# Shaping a nanobody for a SirA family protein

How can a binder cover a greasy surface while satisfying the charged groups scattered across it? That is the problem at this largely helical site on a SirA family protein from Micrococcales. Leucine, methionine and aromatic side chains lie alongside aspartate, arginine and histidine, which are costly to shield from water unless they find polar partners.

Every binding verdict here comes from assessing a predicted interface, so structures and outcomes alike are computed, not measured.

Target sequence, possibly one domain of the protein: MGADCPVEFDTTGARCVTMLVKIRARLAELPVGGRLVVVSDDPTSVYDLPAWCHMTHHAYVGVSHEGNIMRHTLEVTPDSVRTATGRPWARPSSEDA

Starting nanobody: EVQLVESGGGVVQPGGSLRLSCAASGFTLSIYSVWWYRQAAGIERELIASILSGGIIDYVDSVKGRFTISRDNSENTMYLQMNSLRAEDTGLYYCAAVRSTWSGGRPRFNEYWGQGTLVTVSS

The two are predicted to dock like this:
Amino acid sequence: MGADCPVEFDTTGARCVTMLVKIRARLAELPVGGRLVVVSDDPTSVYDLPAWCHMTHHAYVGVSHEGNIMRHTLEVTPDSVRTATGRPWARPSSEDA
Amino acid sequence: EVQLVESGGGVVQPGGSLRLSCAASGFTLSIYSVWWYRQAAGIERELIASILSGGIIDYVDSVKGRFTISRDNSENTMYLQMNSLRAEDTGLYYCAAVRSTWSGGRPRFNEYWGQGTLVTVSS
Repeated sequence: MGADCPVEFDTTGARCVTMLVKIRARLAELPVGGRLVVVSDDPTSVYDLPAWCHMTHHAYVGVSHEGNIMRHTLEVTPDSVRTATGRPWARPSSEDA
Repeated sequence: EVQLVESGGGVVQPGGSLRLSCAASGFTLSIYSVWWYRQAAGIERELIASILSGGIIDYVDSVKGRFTISRDNSENTMYLQMNSLRAEDTGLYYCAAVRSTWSGGRPRFNEYWGQGTLVTVSS
């Protein structure tokens, strides 16, 4: 109870802008190879999430459909843009660690 | 032929404004996601603003409230209005247009980049 074996993130009913902010925050918590399942009812997500992954260097693993609900599986890669708060698209600075 | 061309860069004093254009020919820009990047000398290219094909606009915190994306459908052009410019905004500004499609159960991408337009915020 409370353990999230698949990391799912439900964005149904949300506009895409709030979805991206929340997706970025959740992906930043995952190690390389970590996967996030984004649940969406926005039909544009089938175009926008793969493009987002492409441009931010995340892997877009796939999507499954159940009615109007889509489950997008995203994966963190070694090249993924891992953003700190305030610079969501910049790579984290490893030199400061 | 298919092109994406930025324009509107220049030299401006701190606090000034510039309007960058991202003009497409050979394809319909409004069905693409559009991504604005900037690159200062010696630094990796940084995404600063985007508009997704579903119409959602996003900005990084450092430009939010100062930069505004807009569209002119009759000119097949997207704009980046940059106000209250600061020295750290200096750099080469690129637009990119990306459209995903589905083939064989996998996403495919059409991706176009401009050559960049230089913005210098001096002094």

Numbering runs sequentially along each chain rather than following an antibody scheme. Residues belong to the nanobody unless marked as the target's, and CDR1, CDR2 and CDR3 are its variable loops. Each round modifies the template, the best design so far, and is compared with it.

## Round 1

If I introduce W35L, does predicted binding go down?

Result: Yes, it drops sharply, and the template stays.

W35, in CDR1, rests against target W52, M55 and W89. With leucine there, the nanobody cannot be placed reliably. Leucine is hydrophobic too, but probably too small to replace the broad tryptophan ring.

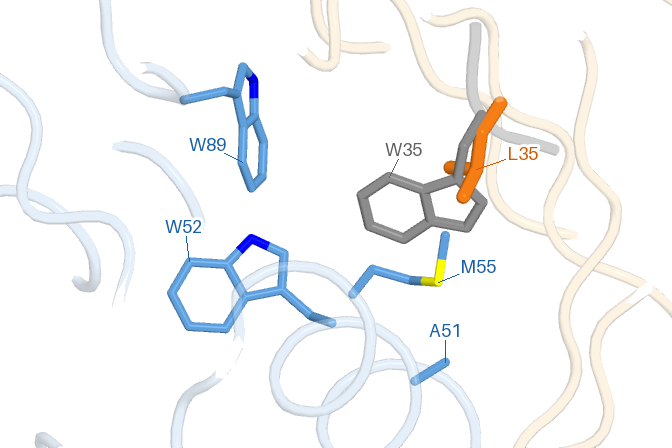
W35L laid onto the template's pose, with the old side chain gray, the new one orange, and target A51, W52, M55 and W89 blue. Each close-up shows one of several predicted models, with close polar atoms joined by dashes; the text goes by what most predictions agree on, which may be fewer bonds.

## Round 2

Do L52N, G54D and E111I together improve predicted binding?

Result: No, they are roughly neutral and are not kept.

The pose shifts. In CDR2, position 52 leaves target L20 and D48 for target C16 and T44, hydrogen bonding to the latter. Position 54 trades its backbone hydrogen bond to target D48 for contact with target T44. In CDR3, position 111 exchanges a hydrogen bond to target H54 for packing against target H54 and M55.

Elsewhere, S53 loses its hydrogen bonds to target D48, and D58 its salt bridge to target R24. Meanwhile S33 bonds to target D48, and W35 reaches target L20 and D48. Gains and losses seem to cancel.

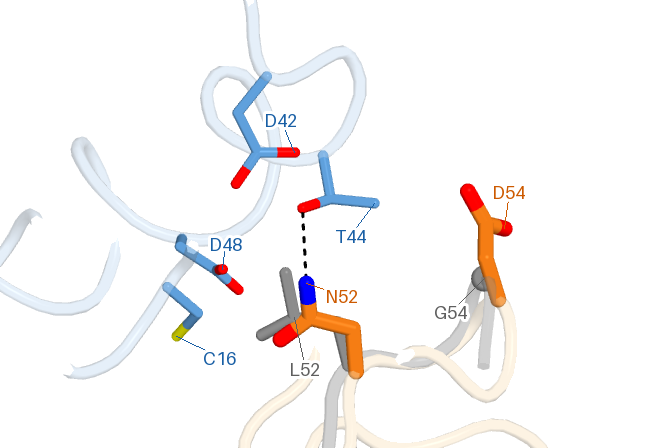
L52N and G54D near target C16, D42, T44 and D48, with the old binder laid onto the new pose.

## Round 3

Does W35Y weaken or strengthen the modelled grip?

Result: It weakens it greatly, so W35 stays.

The template's contacts with target W52, M55 and W89 give way to an uncertain placement. An aromatic ring alone appears insufficient, perhaps because tyrosine covers less area and brings a hydroxyl into a greasy patch.

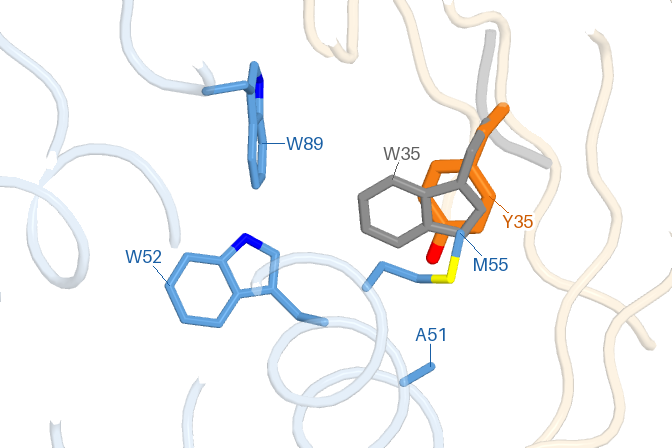
W35Y laid onto the template's pose, beside target A51, W52, M55 and W89.

## Round 4

Briefly: W102Y and predicted binding?

Result: It improves, and this variant becomes the template.

W102, in CDR3, hydrogen bonds to the backbone of target V46 and lies against target Y60 and V63. Tyrosine makes no lasting contact. The pose shifts, and S100 packs against target Y47 instead of bonding to its backbone. These contacts do not explain the gain.

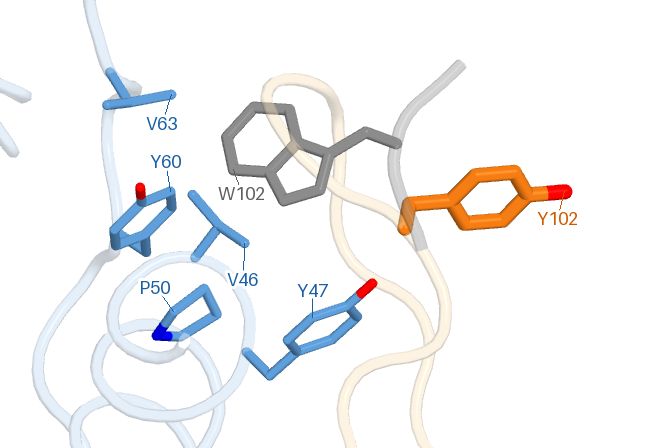
W102Y with target V46, Y47, P50, Y60 and V63.

## Round 5

If I introduce S103D, is binding expected to fall?

Result: No, it holds steady, and the template is unchanged.

S103, in CDR3, touches target V46, whereas aspartate finds no consistent partner. S100 switches back from packing against target Y47 to bonding with its backbone. The serine's contact may be worth little, or the regained bond may offset its loss.

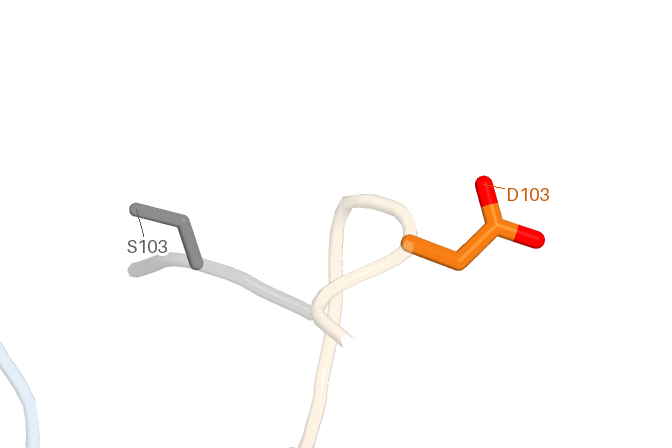
S103D with the old binder laid onto the new pose and no target residue near enough to draw.

## Round 6

Does L52K improve computed binding to the target?

Result: No, it makes it much worse, and L52 remains.

Leucine sits against target L20 and D48. In a different pose, lysine contacts target C16, hydrogen bonds to target T44 and forms salt bridges with target D42 and D48. These attractive pairings may fail to repay the cost of dehydrating a charge and abandoning the earlier fit.

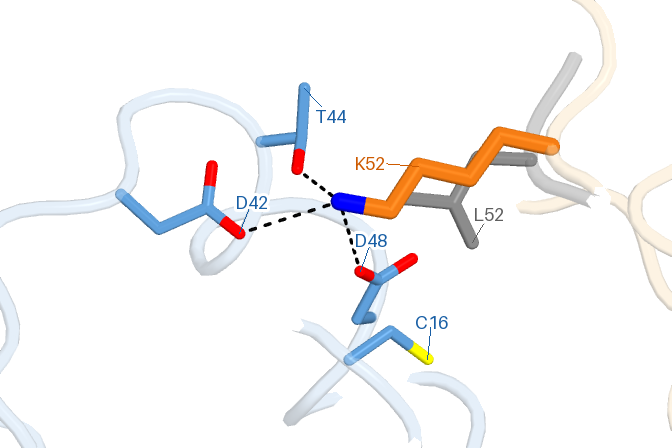
L52K near target C16, D42, T44 and D48, with the old binder laid onto the new pose.

## Round 7

Could you tell me whether E111D weakens or strengthens the predicted grip?

Result: It weakens it, so E111 is retained.

Both acids hydrogen bond to target H54, but aspartate is one carbon shorter. The pose shifts, the G54 backbone gains a bond to target R15, and S100 trades packing for a backbone bond at target Y47. Reaching the histidine with a shorter arm may compromise the fit elsewhere.

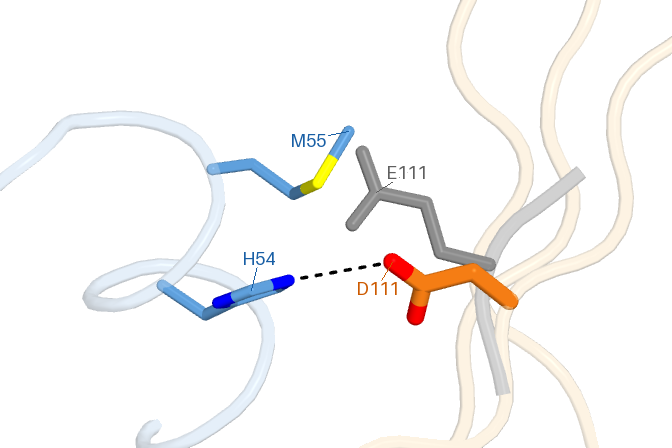
E111D beside target H54 and M55.

## Round 8

Briefly: S53R, Y102W and S103R, and modelled binding?

Result: It improves, and all three enter the template.

In CDR2, R53 gives up serine's side-chain hydrogen bond to target D48, keeps the backbone one and lies against target Y47. Arginine generally suits such aromatic and acidic neighbours. W102 recovers its bond to the target V46 backbone and its contacts with target Y60 and V63, while position 103 loses touch with target V46.

As the pose shifts, E46 meets target P88 and S100 bonds to the target Y47 backbone, but V98 leaves target A51 and R99 leaves target Y47. No single replacement can be credited, particularly as tyrosine outranks tryptophan at 102 in round 4.

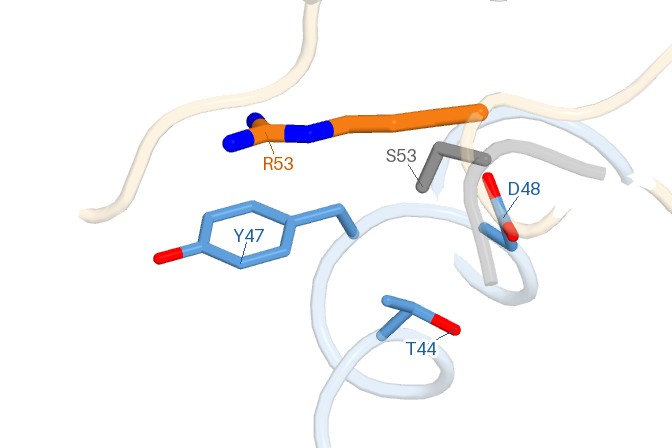
S53R with target T44, Y47 and D48.

## Round 9

If I introduce W35V, does computed binding go down?

Result: Yes, steeply, and the template keeps W35.

Here tryptophan covers target W52 and M55, while valine reaches only the methionine. In the shifted pose, L47 meets target M55 and L52 meets target W52, but Y37 and W113 lose target M55, and E46 loses target P88. With three smaller replacements all faring poorly, the full indole ring seems to support this part of the interface.

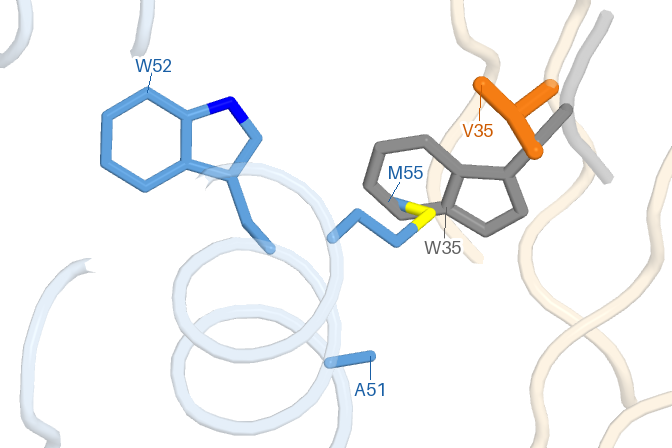
W35V beside target A51, W52 and M55.

## Round 10

Are L52I, S100R and Y112L predicted to improve binding?

Result: No, they make it far worse, and none is kept.

In the template, L52 touches target L20 and D48, S100 both packs against and bonds to target Y47, and Y112 in CDR3 has no regular partner. The variant yields no trustworthy pose. Arginine might crowd the serine's space, or isoleucine's branching might fit badly, but the causes cannot be separated.

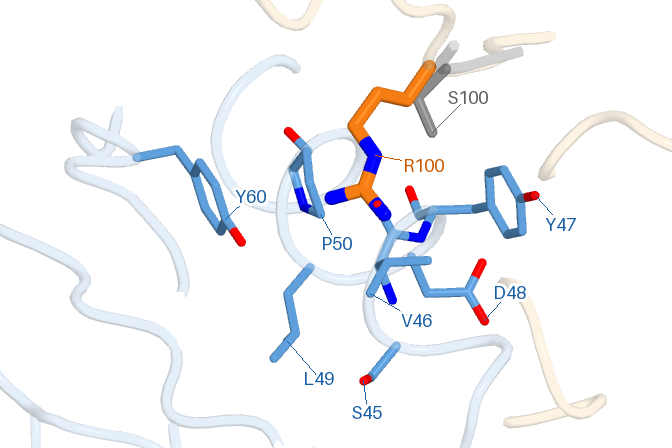
S100R laid onto the template's pose, among target residues including V46, Y47, D48, P50 and Y60.

## Round 11

Would R53D weaken or strengthen the modelled grip?

Result: It weakens it severely, so R53 stays.

The backbone hydrogen bond to target D48 survives, but contact with target Y47 disappears and the pose shifts. The new carboxylate sits close to that of target D48, so repulsion probably compounds the lost packing.

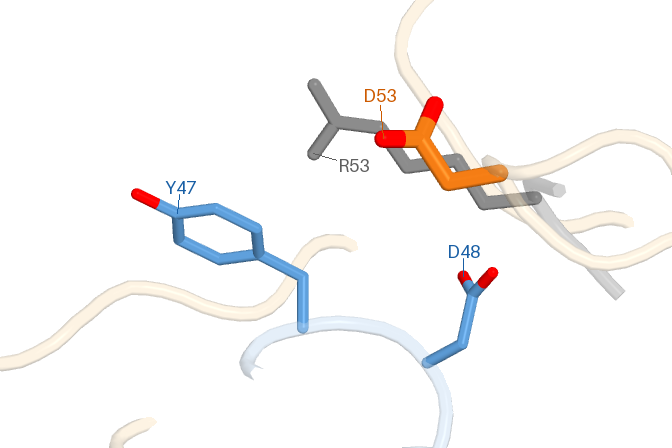
R53D beside target Y47 and D48.

## Round 12

In short: L52Y, G54D and F109S, and expected binding?

Result: It is badly impaired, and the template stands.

No dependable pose emerges. In the template, L52 contacts target L20 and D48, the G54 backbone bonds to target D48, and F109 in CDR3 covers target P50, A51 and H54. Extra bulk at 52, an acid near an acid and the loss of a ring at 109 could each contribute.

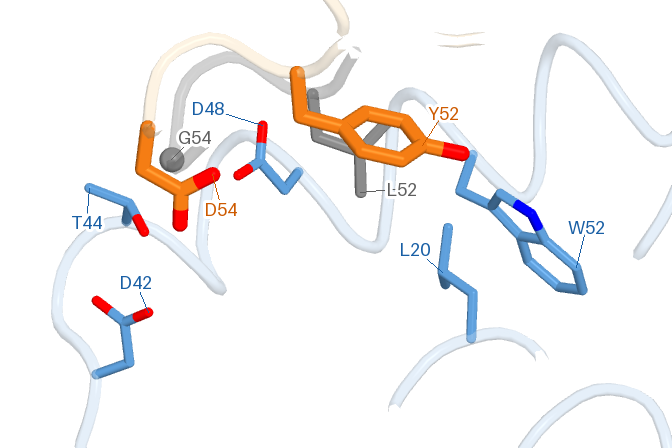
L52Y and G54D laid onto the template's pose, near target L20, D42, T44, D48 and W52.

## Round 13

If I introduce L52H, does predicted binding drop?

Result: Yes, by a large margin, and leucine is kept.

Where leucine nestles against target L20 and D48, histidine leaves the complex without a convincing arrangement. Its rigid, polar ring may suit this space poorly. Polarity alone is an incomplete explanation, since asparagine is tolerated alongside the other replacements of round 2.

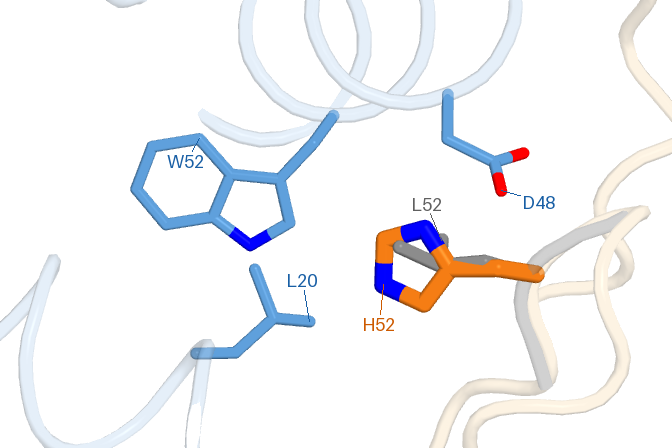
L52H laid onto the template's pose, beside target L20, D48 and W52.

## Round 14

Does S100T improve modelled binding to the target?

Result: Yes, and the variant becomes the template.

Threonine preserves this CDR3 position's packing against target Y47 and its hydrogen bond to that residue's backbone. It also reaches target P50, while W35 gains contact with target A51. The added methyl group plausibly fills a small hydrophobic gap without sacrificing the hydroxyl.

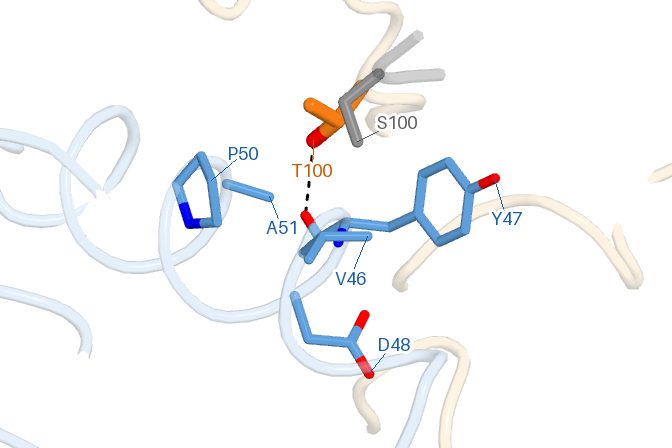
S100T with target V46, Y47, D48, P50 and A51.

## Round 15

Could you tell me whether I56L loosens or tightens the computed grip?

Result: Neither, it is essentially unchanged, and I56 stays.

Both side chains at this CDR2 position lie against target M19 and L20. The patch appears to accept either branching pattern when size and greasiness are preserved.

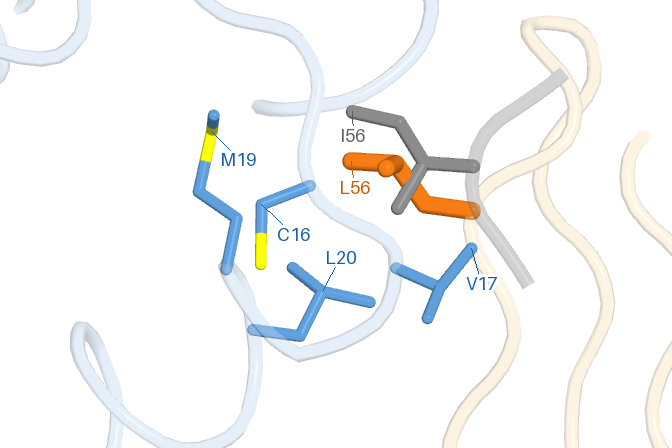
I56L beside target C16, V17, M19 and L20.

## Round 16

Briefly: I57L and predicted binding?

Result: There is no appreciable effect, and I57 stays.

Either residue at this CDR2 position only grazes target V17, which may explain the indifference. Y37 and R45 gain contact with target W89, without evident benefit.

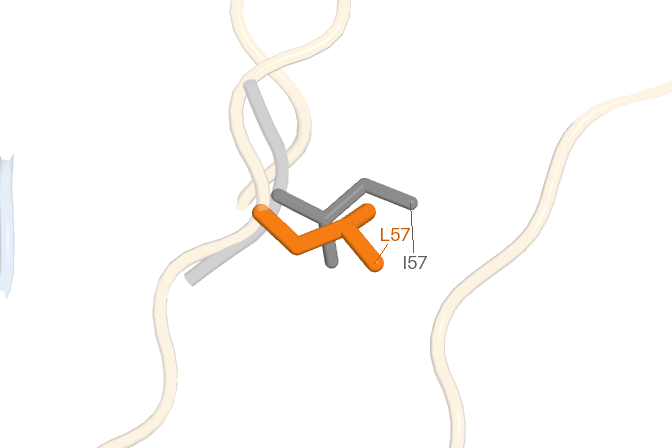
I57L, with no target residue near enough to draw.

## Which design ranks highest?

The round 14 variant ranks highest, far above the start, and its predicted interface is moderately confident. It carries S53R, S100T and S103R, with position 102 back at its original tryptophan.

Final sequence: EVQLVESGGGVVQPGGSLRLSCAASGFTLSIYSVWWYRQAAGIERELIASILRGGIIDYVDSVKGRFTISRDNSENTMYLQMNSLRAEDTGLYYCAAVRTTWRGGRPRFNEYWGQGTLVTVSS

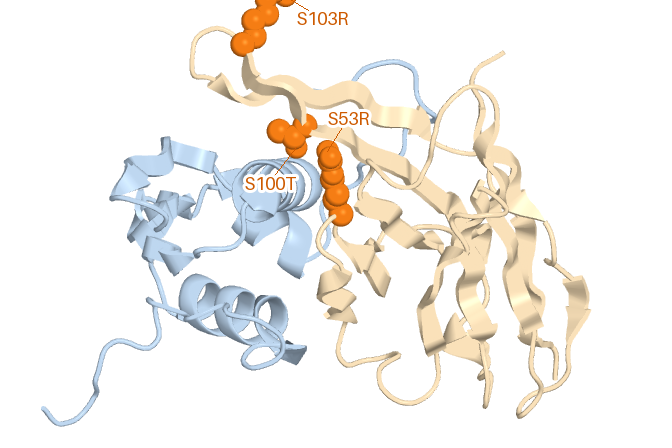
The final complex, with the target pale blue, the binder pale orange and the side chains that differ from the start as orange spheres.

## What does this target want from a binder?

The predictions favor tryptophan at 35 over target A51, W52 and M55, with Y37, V98 and W113 also surrounding that methionine. They favor leucine at 52 against target L20 and D48, threonine at 100 against target Y47 and P50, and glutamate's reach from 111 to target H54.

The best model also holds target D48 through the backbone at 53 and 54, lays R53 against target Y47, pairs D58 with target R24, and covers target P50 with P107 and F109, though the separate worth of these contacts is unresolved. Positions 56 and 57 accept leucine or isoleucine, 103 appears permissive, and the preferred ring at 102 may depend on its neighbours.

The predictions argue against smaller side chains at 35, lysine or histidine at 52, aspartate at 53 beside target D48, and a shortened acid at 111. Overall, they favor close hydrophobic packing that preserves polar partnerships, and an extra salt bridge is no assurance of a better design.